# Side-chain replacements in a minibinder against an ArnR1-like domain

The target is an ArnR1-like winged helix-turn-helix domain-containing protein from the TACK group.

Target sequence: MKKIQRRDKMKIYGDLLLVLQSEAGKEKIAITKIISKSNVPFIRLKKYITDLAELGLIEDATSLKLTEKGKLYLDQYETVLAFMKSMGVSYK

Starting binder sequence: SIDGSRALRRLVRESRELRRSRGFWARQLGEFMLDMIRELRRLVREGDLDGLEDLLERLEYQVEGITDDRMIEVRHIRTLTEVVRSAVAAQ

Computed backbone of the complex, before any changes:
């Protein structure tokens, strides 16, 4: 059986926010697309979306719109990813 | 044929009902289930065993480590997983 390796929460939140940002401006956010792009199981996605709302990174669990804090998180997350890549370290 | 599966027909009906429900996450479950069922039907129609095995692994991952069997999401996904498992065995 092939196992999907668990990500830490910083990476999960970053990956989810990236997907939600890519879906911004669409009238309907497709959960199947979020799951596919983020590789987060449906049941766990519900919990993580709640976490993002509680942290203030998205407006609420149903709108899925990034707050200014969420956009800042993404900017820093992408900077961290670029830094790790420049040092030859893969962050998975 | 997969279209002859009583369990699959029941899942389709229930998923359509979920998609019309008042709860946001219930609607999302309905859409997710119907998307997965469409993929299953395509894979069976095409005879794509590798795709079916991949779908089975993805569905098993969806409920991995979940202990609350009363969750509607768990019941629906596990039922579909069994349908996919039967489709794999039939190839």
């Amino acid at each position: 059986m092939k196992k999907i390796q668990r990500r830490d929460k910083m990476k999960i939140y970053g990956d989810l926010l990236l997907v939600l940002q890519s879906e911004a401006g669409k009238e309907k956010i497709a959960i199947t697309k979020i799951i596919s792009k983020s590789n987060v199981p449906f049941i766990r996605l519900k919990k993580y979306i709640t976490d993002l709302a509680e942290l203030g990174l998205i407006e609420d669990a149903t709108s899925l719109k990034l707050t200014e804090k969420g956009k800042l998180y993404l900017d820093q997350y992408e900077t961290v990813l670029a830094f790790m890549k420049s040092m030859g370290v893969s962050y998975k | 044929s997969i279209d002859g599966s009583r369990a699959l027909r029941r899942l389709v009906r229930e998923s359509r009902e979920l998609r019309r429900s008042r709860g946001f996450w219930a609607r999302q479950l309905g859409e997710f289930m119907l998307d997965m069922i469409r993929e299953l039907r395509r894979l069976v129609r095409e005879g794509d065993l590798d795709g079916l095995e991949d779908l089975l692994e993805r569905l098993e991952y969806q409920v991995e480590g979940i202990t609350d069997d009363r969750m509607i999401e768990v019941r629906h996904i596990r039922t579909l997983t069994e349908v996919v498992r039967s489709a794999v065995a039939a190839q």

All structures and effects on binding described here are computed predictions, not measurements.

## 1. Design I77L

Predicted binding by the I77L variant resembles that of the starting binder, which remains the running best. In binder helix 4, leucine rests against target Ile43 just as isoleucine does, and binder Phe32 adds a contact with target Thr32. The two hydrophobic isomers appear interchangeable here.

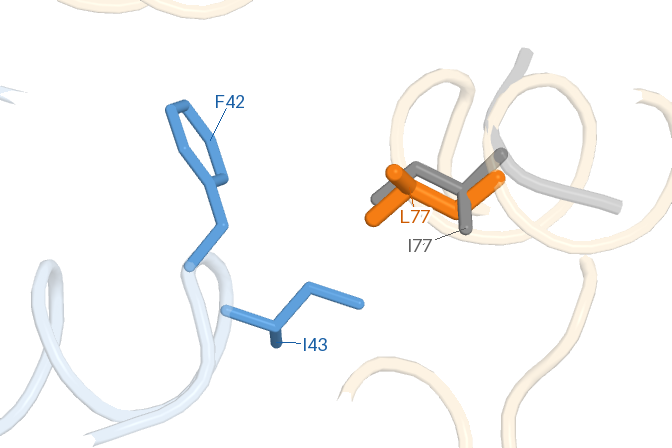
I77L beside target Phe42 and Ile43, with the old side chain gray, the new one orange and target residues blue. Dashes in these pictures mark polar contacts in a single prediction; the description keeps to bonds found in a majority of the models.

## 2. Design W25Q + E31Q

The likely effect of W25Q + E31Q is that binding gets much weaker, and the pair is discarded. In binder helix 2, Trp25 lies against target Ile31, Phe42, Lys46 and Ile49, whereas Glu31 only grazes target Thr32. The variant cannot be placed reliably on the target. Loss of the broad indole ring is the more plausible cause, although this design does not separate the replacements.

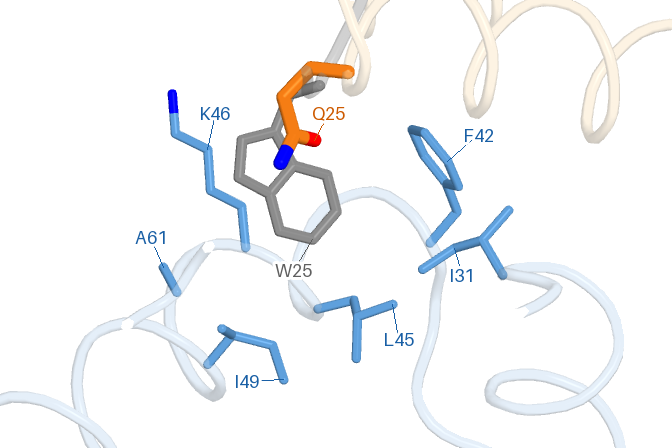
W25Q with target Ile31, Phe42, Leu45, Lys46, Ile49 and Ala61.

## 3. Design Q28L + E57P

The Q28L + E57P variant, modelled in complex with the target, is seemingly a stronger binder and becomes the running best. In helix 2, Gln28 meets target Ile31 and Phe42; leucine keeps the Ile31 contact and probably suits these nonpolar surroundings better than an amide. Position 57, in helix 3, merely brushes the target's N-terminus before and after.

Neighboring contacts also shift. Binder Trp25 trades target Ile31 for Leu45, binder Glu31 reaches target Ile31, and binder Gln62 forms a backbone hydrogen bond with target Ile43, which binder Ile77 leaves. Neither replacement can yet take the credit.

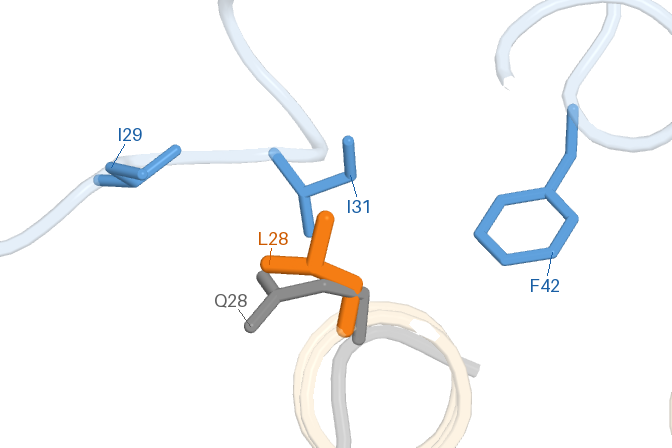
Q28L with target Ile29, Ile31 and Phe42.

## 4. Design L29F + V44A

Predicted binding by the L29F + V44A variant surpasses that of the running best, and both replacements are carried forward. Both lie in helix 2, where position 29 contacts target Phe42 before and after, and position 44 has no lasting contact. Binder Trp25 and Leu28 engage Phe42 too, and binder Phe32 gains target Thr32, although the new backbone bond to target Ile43 is lost. An added aromatic ring may tighten the cluster around Phe42, but a contribution from V44A cannot be excluded.

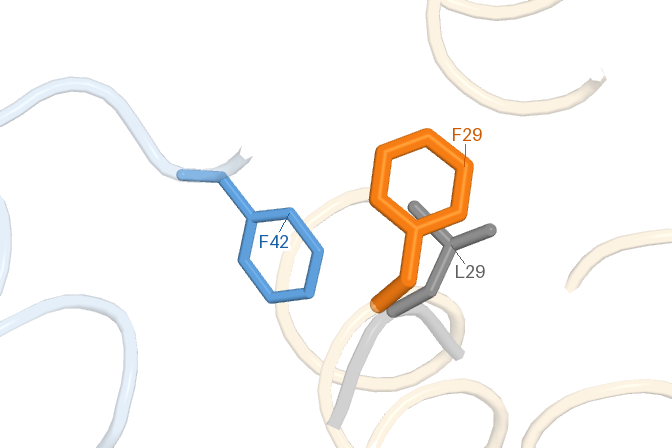
L29F beside target Phe42.

## 5. Design L28F + D35H

The likely effect of L28F + D35H is that binding gets far weaker, so neither is kept. Leu28 now contacts target Ile29, Ile31 and Phe42, and phenylalanine exchanges Ile29 for Leu64. Further along helix 2, histidine stays against target Thr32 but lacks the hydrogen bond made by Asp35. Binder Phe24, Glu31 and Phe32 also lose contacts. Crowding, the missing bond or both could be responsible.

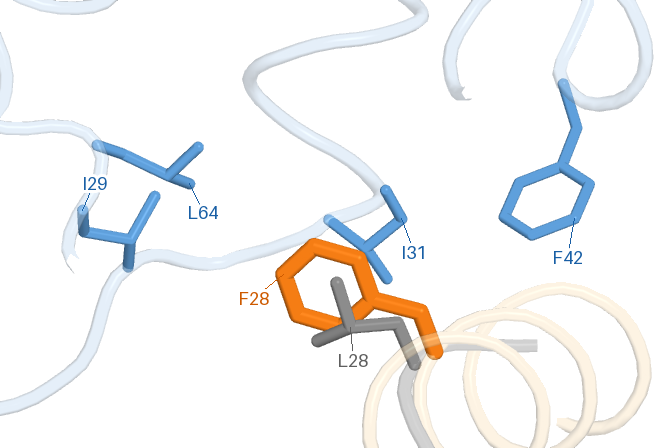
L28F with target Ile29, Ile31, Phe42 and Leu64.

## 6. Design F32M

Modelled in complex with the target, the F32M variant is seemingly a much weaker binder and is set aside. Methionine reaches the same target residues as Phe32 in helix 2, namely Thr32, Ile35 and Phe42, yet binder Phe24 and Leu28 both lose target Ile29. A rigid, flat ring may seat the helix in a way that a flexible hydrophobic chain cannot.

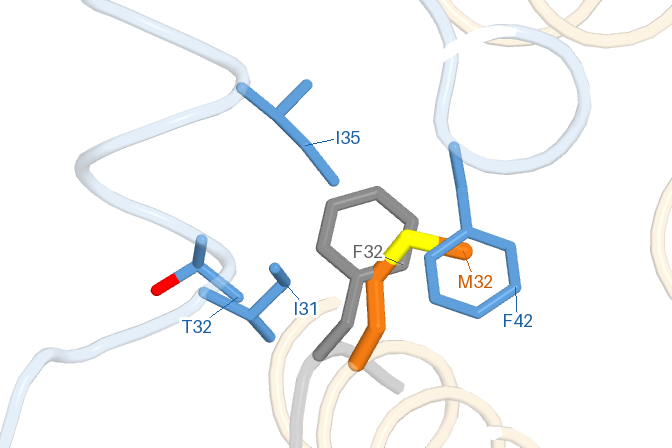
F32M with target Ile31, Thr32, Ile35 and Phe42.

## 7. Design E31N

Predicted binding by the E31N variant trails that of the running best, so Glu31 stays. Glutamate lies against target Ile31, whereas asparagine only skims target Ile31 and Thr32. Being one methylene group shorter, it probably offers too little nonpolar surface within reach of the isoleucine.

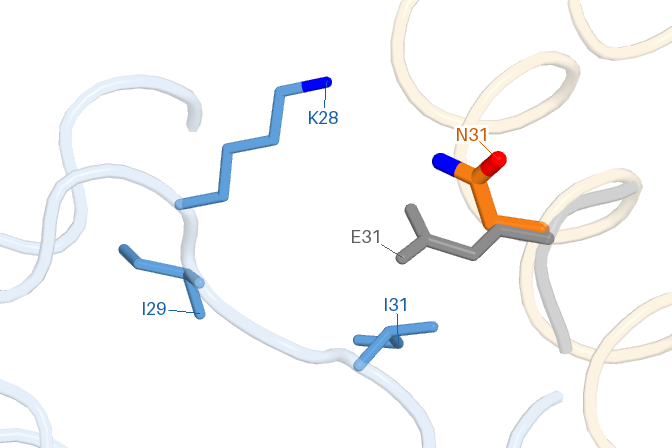
E31N with target Lys28, Ile29 and Ile31.

## 8. Design E31M + F32I

The likely effect of E31M + F32I is a steep fall in binding, and the pair is dropped. Binder Glu31 and Phe32 together cover target Ile31, Thr32, Ile35 and Phe42, but the variant yields no dependable arrangement of the complex. Given F32M, removing the ring may be sufficient explanation, and β-branched isoleucine is also less favorable in a helix. Methionine at 31 cannot be judged separately.

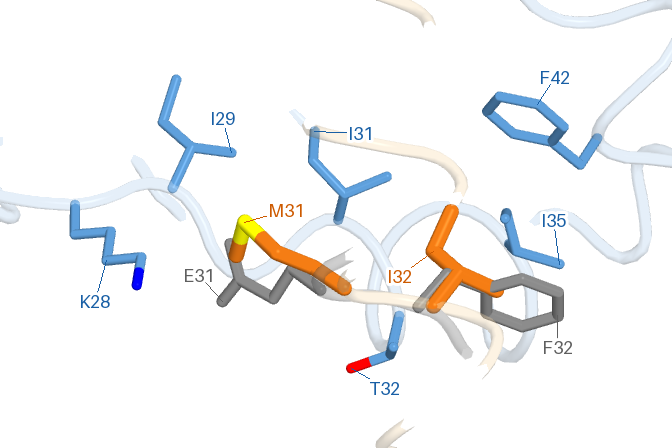
E31M + F32I with target Lys28, Ile29, Ile31, Thr32, Ile35 and Phe42.

## 9. Design F24V + M71F

The modelled F24V + M71F variant appears to be a far weaker binder and is not retained. Phe24, in helix 2, spans target Ile29 and Thr62, while the smaller valine scarcely reaches Thr62. In a binder loop, Met71 lightly touches target Ile43, and phenylalanine finds no regular partner. Binder Glu31 also loses target Ile31. Reduced hydrophobic cover at either site could contribute.

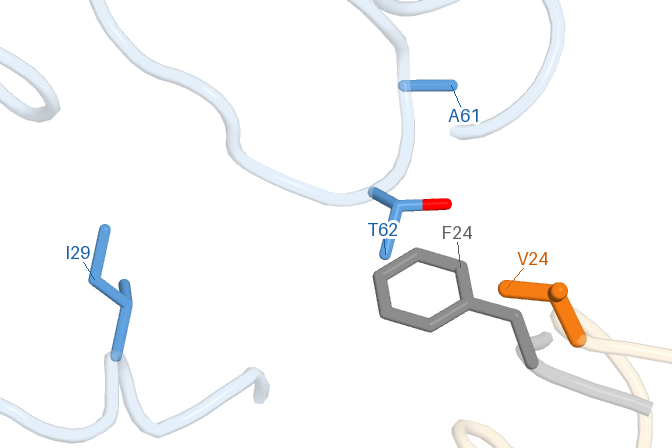
F24V with target Ile29, Ala61 and Thr62.

## 10. Design E31Q

Predicted binding by the E31Q variant surpasses that of the running best, which it succeeds. Glutamine keeps the contact with target Ile31, so the contacts alone do not explain the gain. It retains the length that asparagine lacks, and a neutral amide may be easier than a carboxylate to shield from water beside a hydrophobic residue. The result also points to W25Q as the liability in design 2.

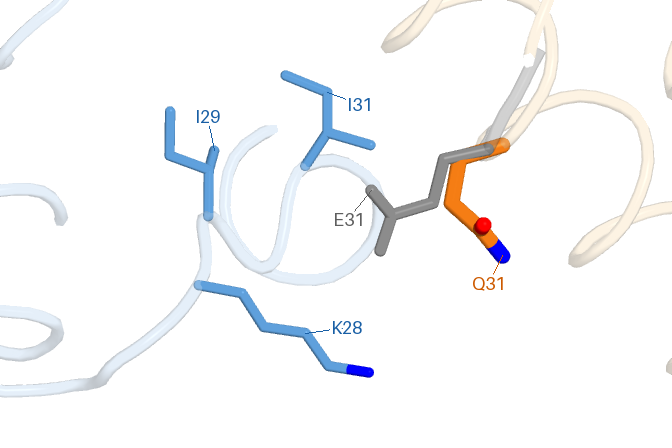
E31Q with target Lys28, Ile29 and Ile31.

## 11. Design L28W + Q62W

The likely effect of L28W + Q62W is that binding gets much weaker, and both are rejected. Leu28 sits among target Ile29, Ile31 and Phe42, while Gln62, in helix 3, lies against target Pro41 and hydrogen-bonds to the backbone of Phe42. With two tryptophans, no convincing complex emerges. Either ring may be too bulky, and the hydrogen bond may also be disrupted.

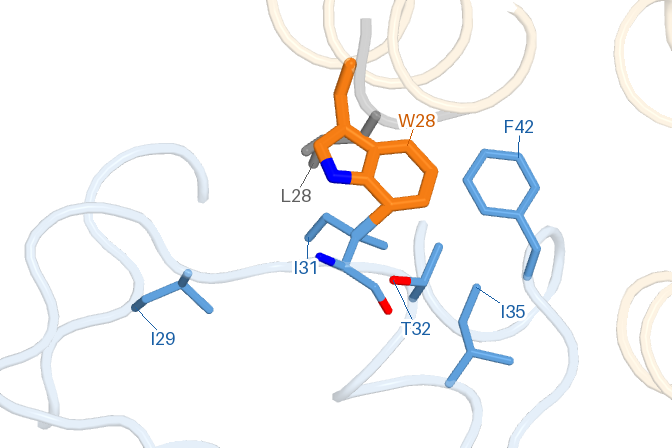
L28W with target Ile29, Ile31, Thr32, Ile35 and Phe42.

## 12. Design F29Y + I66R

Modelled with the target, the F29Y + I66R variant is seemingly a much weaker binder, leaving the running best unchanged. Tyrosine still meets target Phe42, and arginine at loop position 66 still meets target Ile43. However, binder Trp25 and Leu28 lose Phe42, and binder Gln31 loses target Ile31. Both replacements bring polar groups to hydrophobic contacts, and the arginine adds positive charge near target Arg44; either could unsettle the fit.

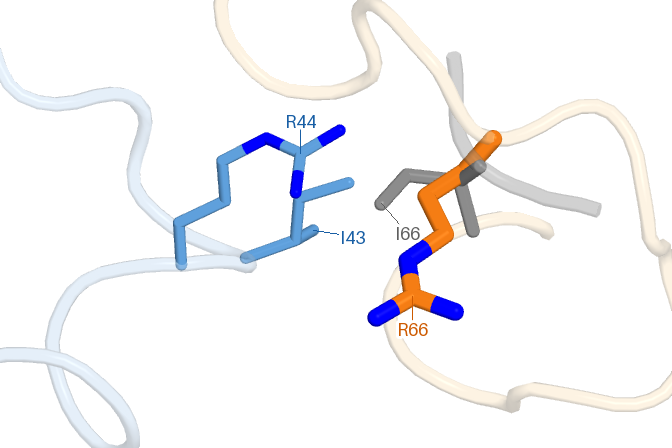
I66R with target Ile43 and Arg44.

## 13. Design W25R

Predicted binding by the W25R variant falls far behind that of the running best, so Trp25 is retained. Its indole covers target Phe42, Leu45, Lys46 and Ile49, whereas the arginine variant has no well-defined binding position. Together with design 2, this suggests that a slender polar chain cannot substitute for the broad ring. Repulsion from Lys46 may add to the cost.

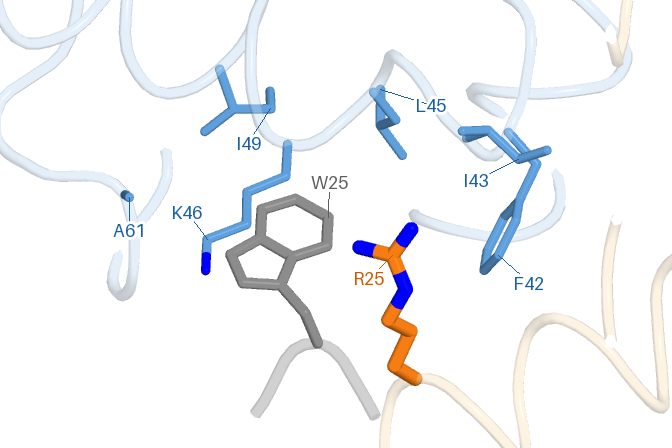
W25R with target Phe42, Ile43, Leu45, Lys46, Ile49 and Ala61.

## 14. Design Q31R + D35W

The likely effect of Q31R + D35W is a large loss of binding, and neither is adopted. Arg31 gives up the contact with target Ile31 and brings its positive charge close to target Lys28. Trp35 touches target Thr32 without the aspartate's hydrogen bond, and binder Leu28, Phe32 and Met71 also shed contacts. Repulsion and the lost bond are both plausible causes.

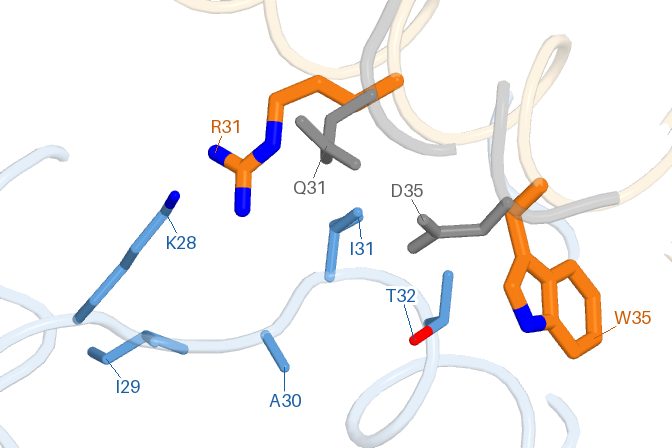
Q31R + D35W with target Lys28, Ile29, Ala30, Ile31 and Thr32.

## 15. Design S1D + P57D

The modelled S1D + P57D variant is seemingly no different as a binder, and the running best stands. Binder position 1 has no persistent target contact in either form. Asp57 loses proline's faint contact with target Met1, and binder Glu73 leaves target Phe42. Proline thus seems dispensable, which favors Q28L as the source of the gain in design 3.

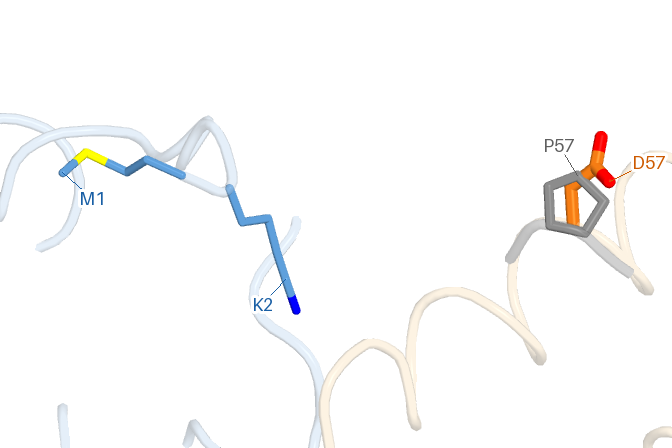
P57D with target Met1 and Lys2.

## 16. Design L28T

Predicted binding by the L28T variant trails the running best by a wide margin, so leucine stays. Threonine keeps target Ile31 and Phe42 but misses Ile29. Binder Phe24 moves from target Ile29 and Thr62 to Ile31, which binder Trp25 gains and Gln31 loses. The short, polar side chain probably underfills the site, and a new salt bridge from binder Asp54 to target Lys2 does not compensate.

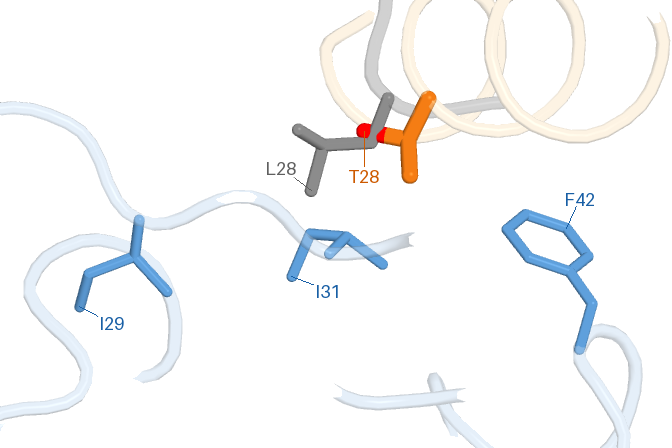
L28T with target Ile29, Ile31 and Phe42.

## 17. Design F24L

The likely effect of F24L is that binding gets neither stronger nor weaker, and the replacement is not carried forward. Leucine maintains the contact with target Thr62 while losing Ile29. An aromatic ring therefore seems unnecessary here, and leucine may supply enough reach where the valine of design 9 did not.

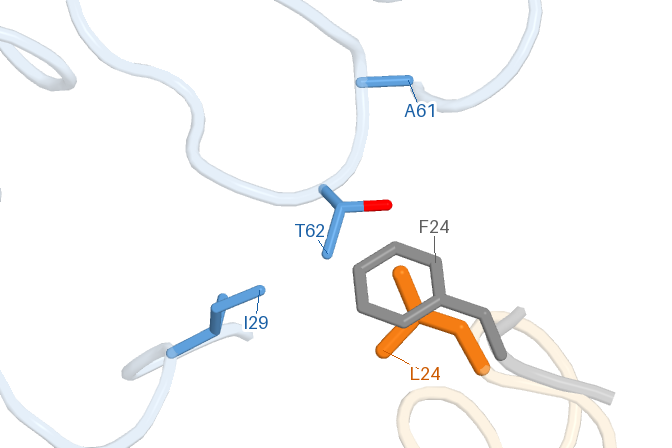
F24L with target Ile29, Ala61 and Thr62.

## 18. Design L28Q

Modelled in complex with the target, the L28Q variant is seemingly a far weaker binder and is discarded. The restored glutamine contacts target Ile31 and Phe42 but not Ile29, while binder Phe24 loses target Ile29 and binder Gln31 loses target Ile31. This reversion isolates the value of Leu28, whose nonpolar tip probably fits this hydrophobic patch better than an amide.

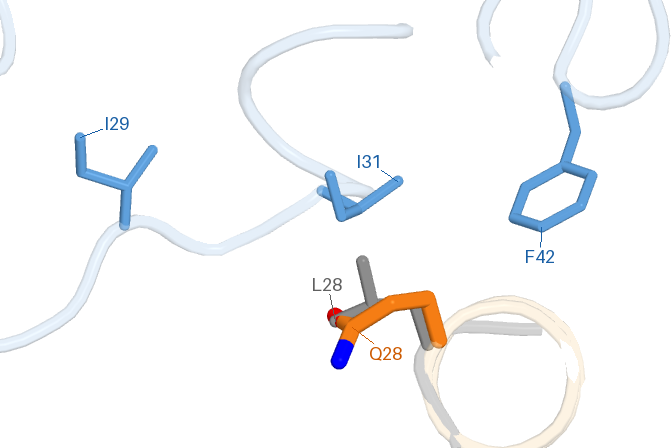
L28Q with target Ile29, Ile31 and Phe42.

## The resulting binder and what the target favors

The overall best is design 10, which carries Q28L + L29F + E31Q + V44A + E57P. It is predicted to bind far better than the starting binder, with a confidently modelled interface.

Final binder sequence: SIDGSRALRRLVRESRELRRSRGFWARLFGQFMLDMIRELRRLAREGDLDGLEDLLPRLEYQVEGITDDRMIEVRHIRTLTEVVRSAVAAQ

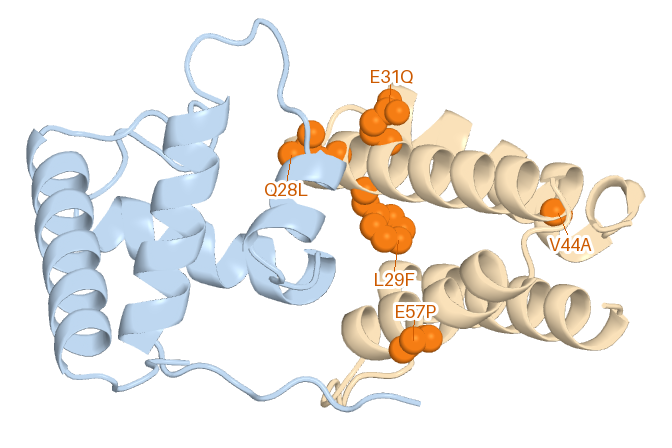
The final complex, with the target pale blue, the binder pale orange and side chains that differ from the start as orange spheres.

The predictions favor a closely fitted hydrophobic face on binder helix 2, centered on target Phe42 and extending to Ile29, Ile31, Ile35, Leu45 and Ile49. The clearest preferences are for a broad tryptophan at binder position 25, a medium-sized nonpolar leucine at 28 and an aromatic phenylalanine at 32. Phenylalanine at 29 also appears favorable, though it was never tested alone. Position 24 accepts phenylalanine or leucine, and 31 does best with the long, neutral glutamine.

Around this core, the best model retains hydrogen bonds from binder Asp35 to target Thr32, and from binder Tyr61, Gln62 and Glu64 to target Asn39, Phe42 and Arg44, respectively. Binder Ile66, Met71 and Glu73 cover target Ile43. The individual value of these contacts is untested, while binder positions 1, 57 and 77 tolerate the alternatives tried.

The predictions argue against polar side chains at binder positions 25 and 28, loss of the ring at 32 and shortening at 31. Less certainly, because the evidence comes from paired replacements, they also disfavor bulky rings at 28 and 62, loss of the Asp35 hydrogen bond, and positive charge near target Lys28 or Arg44.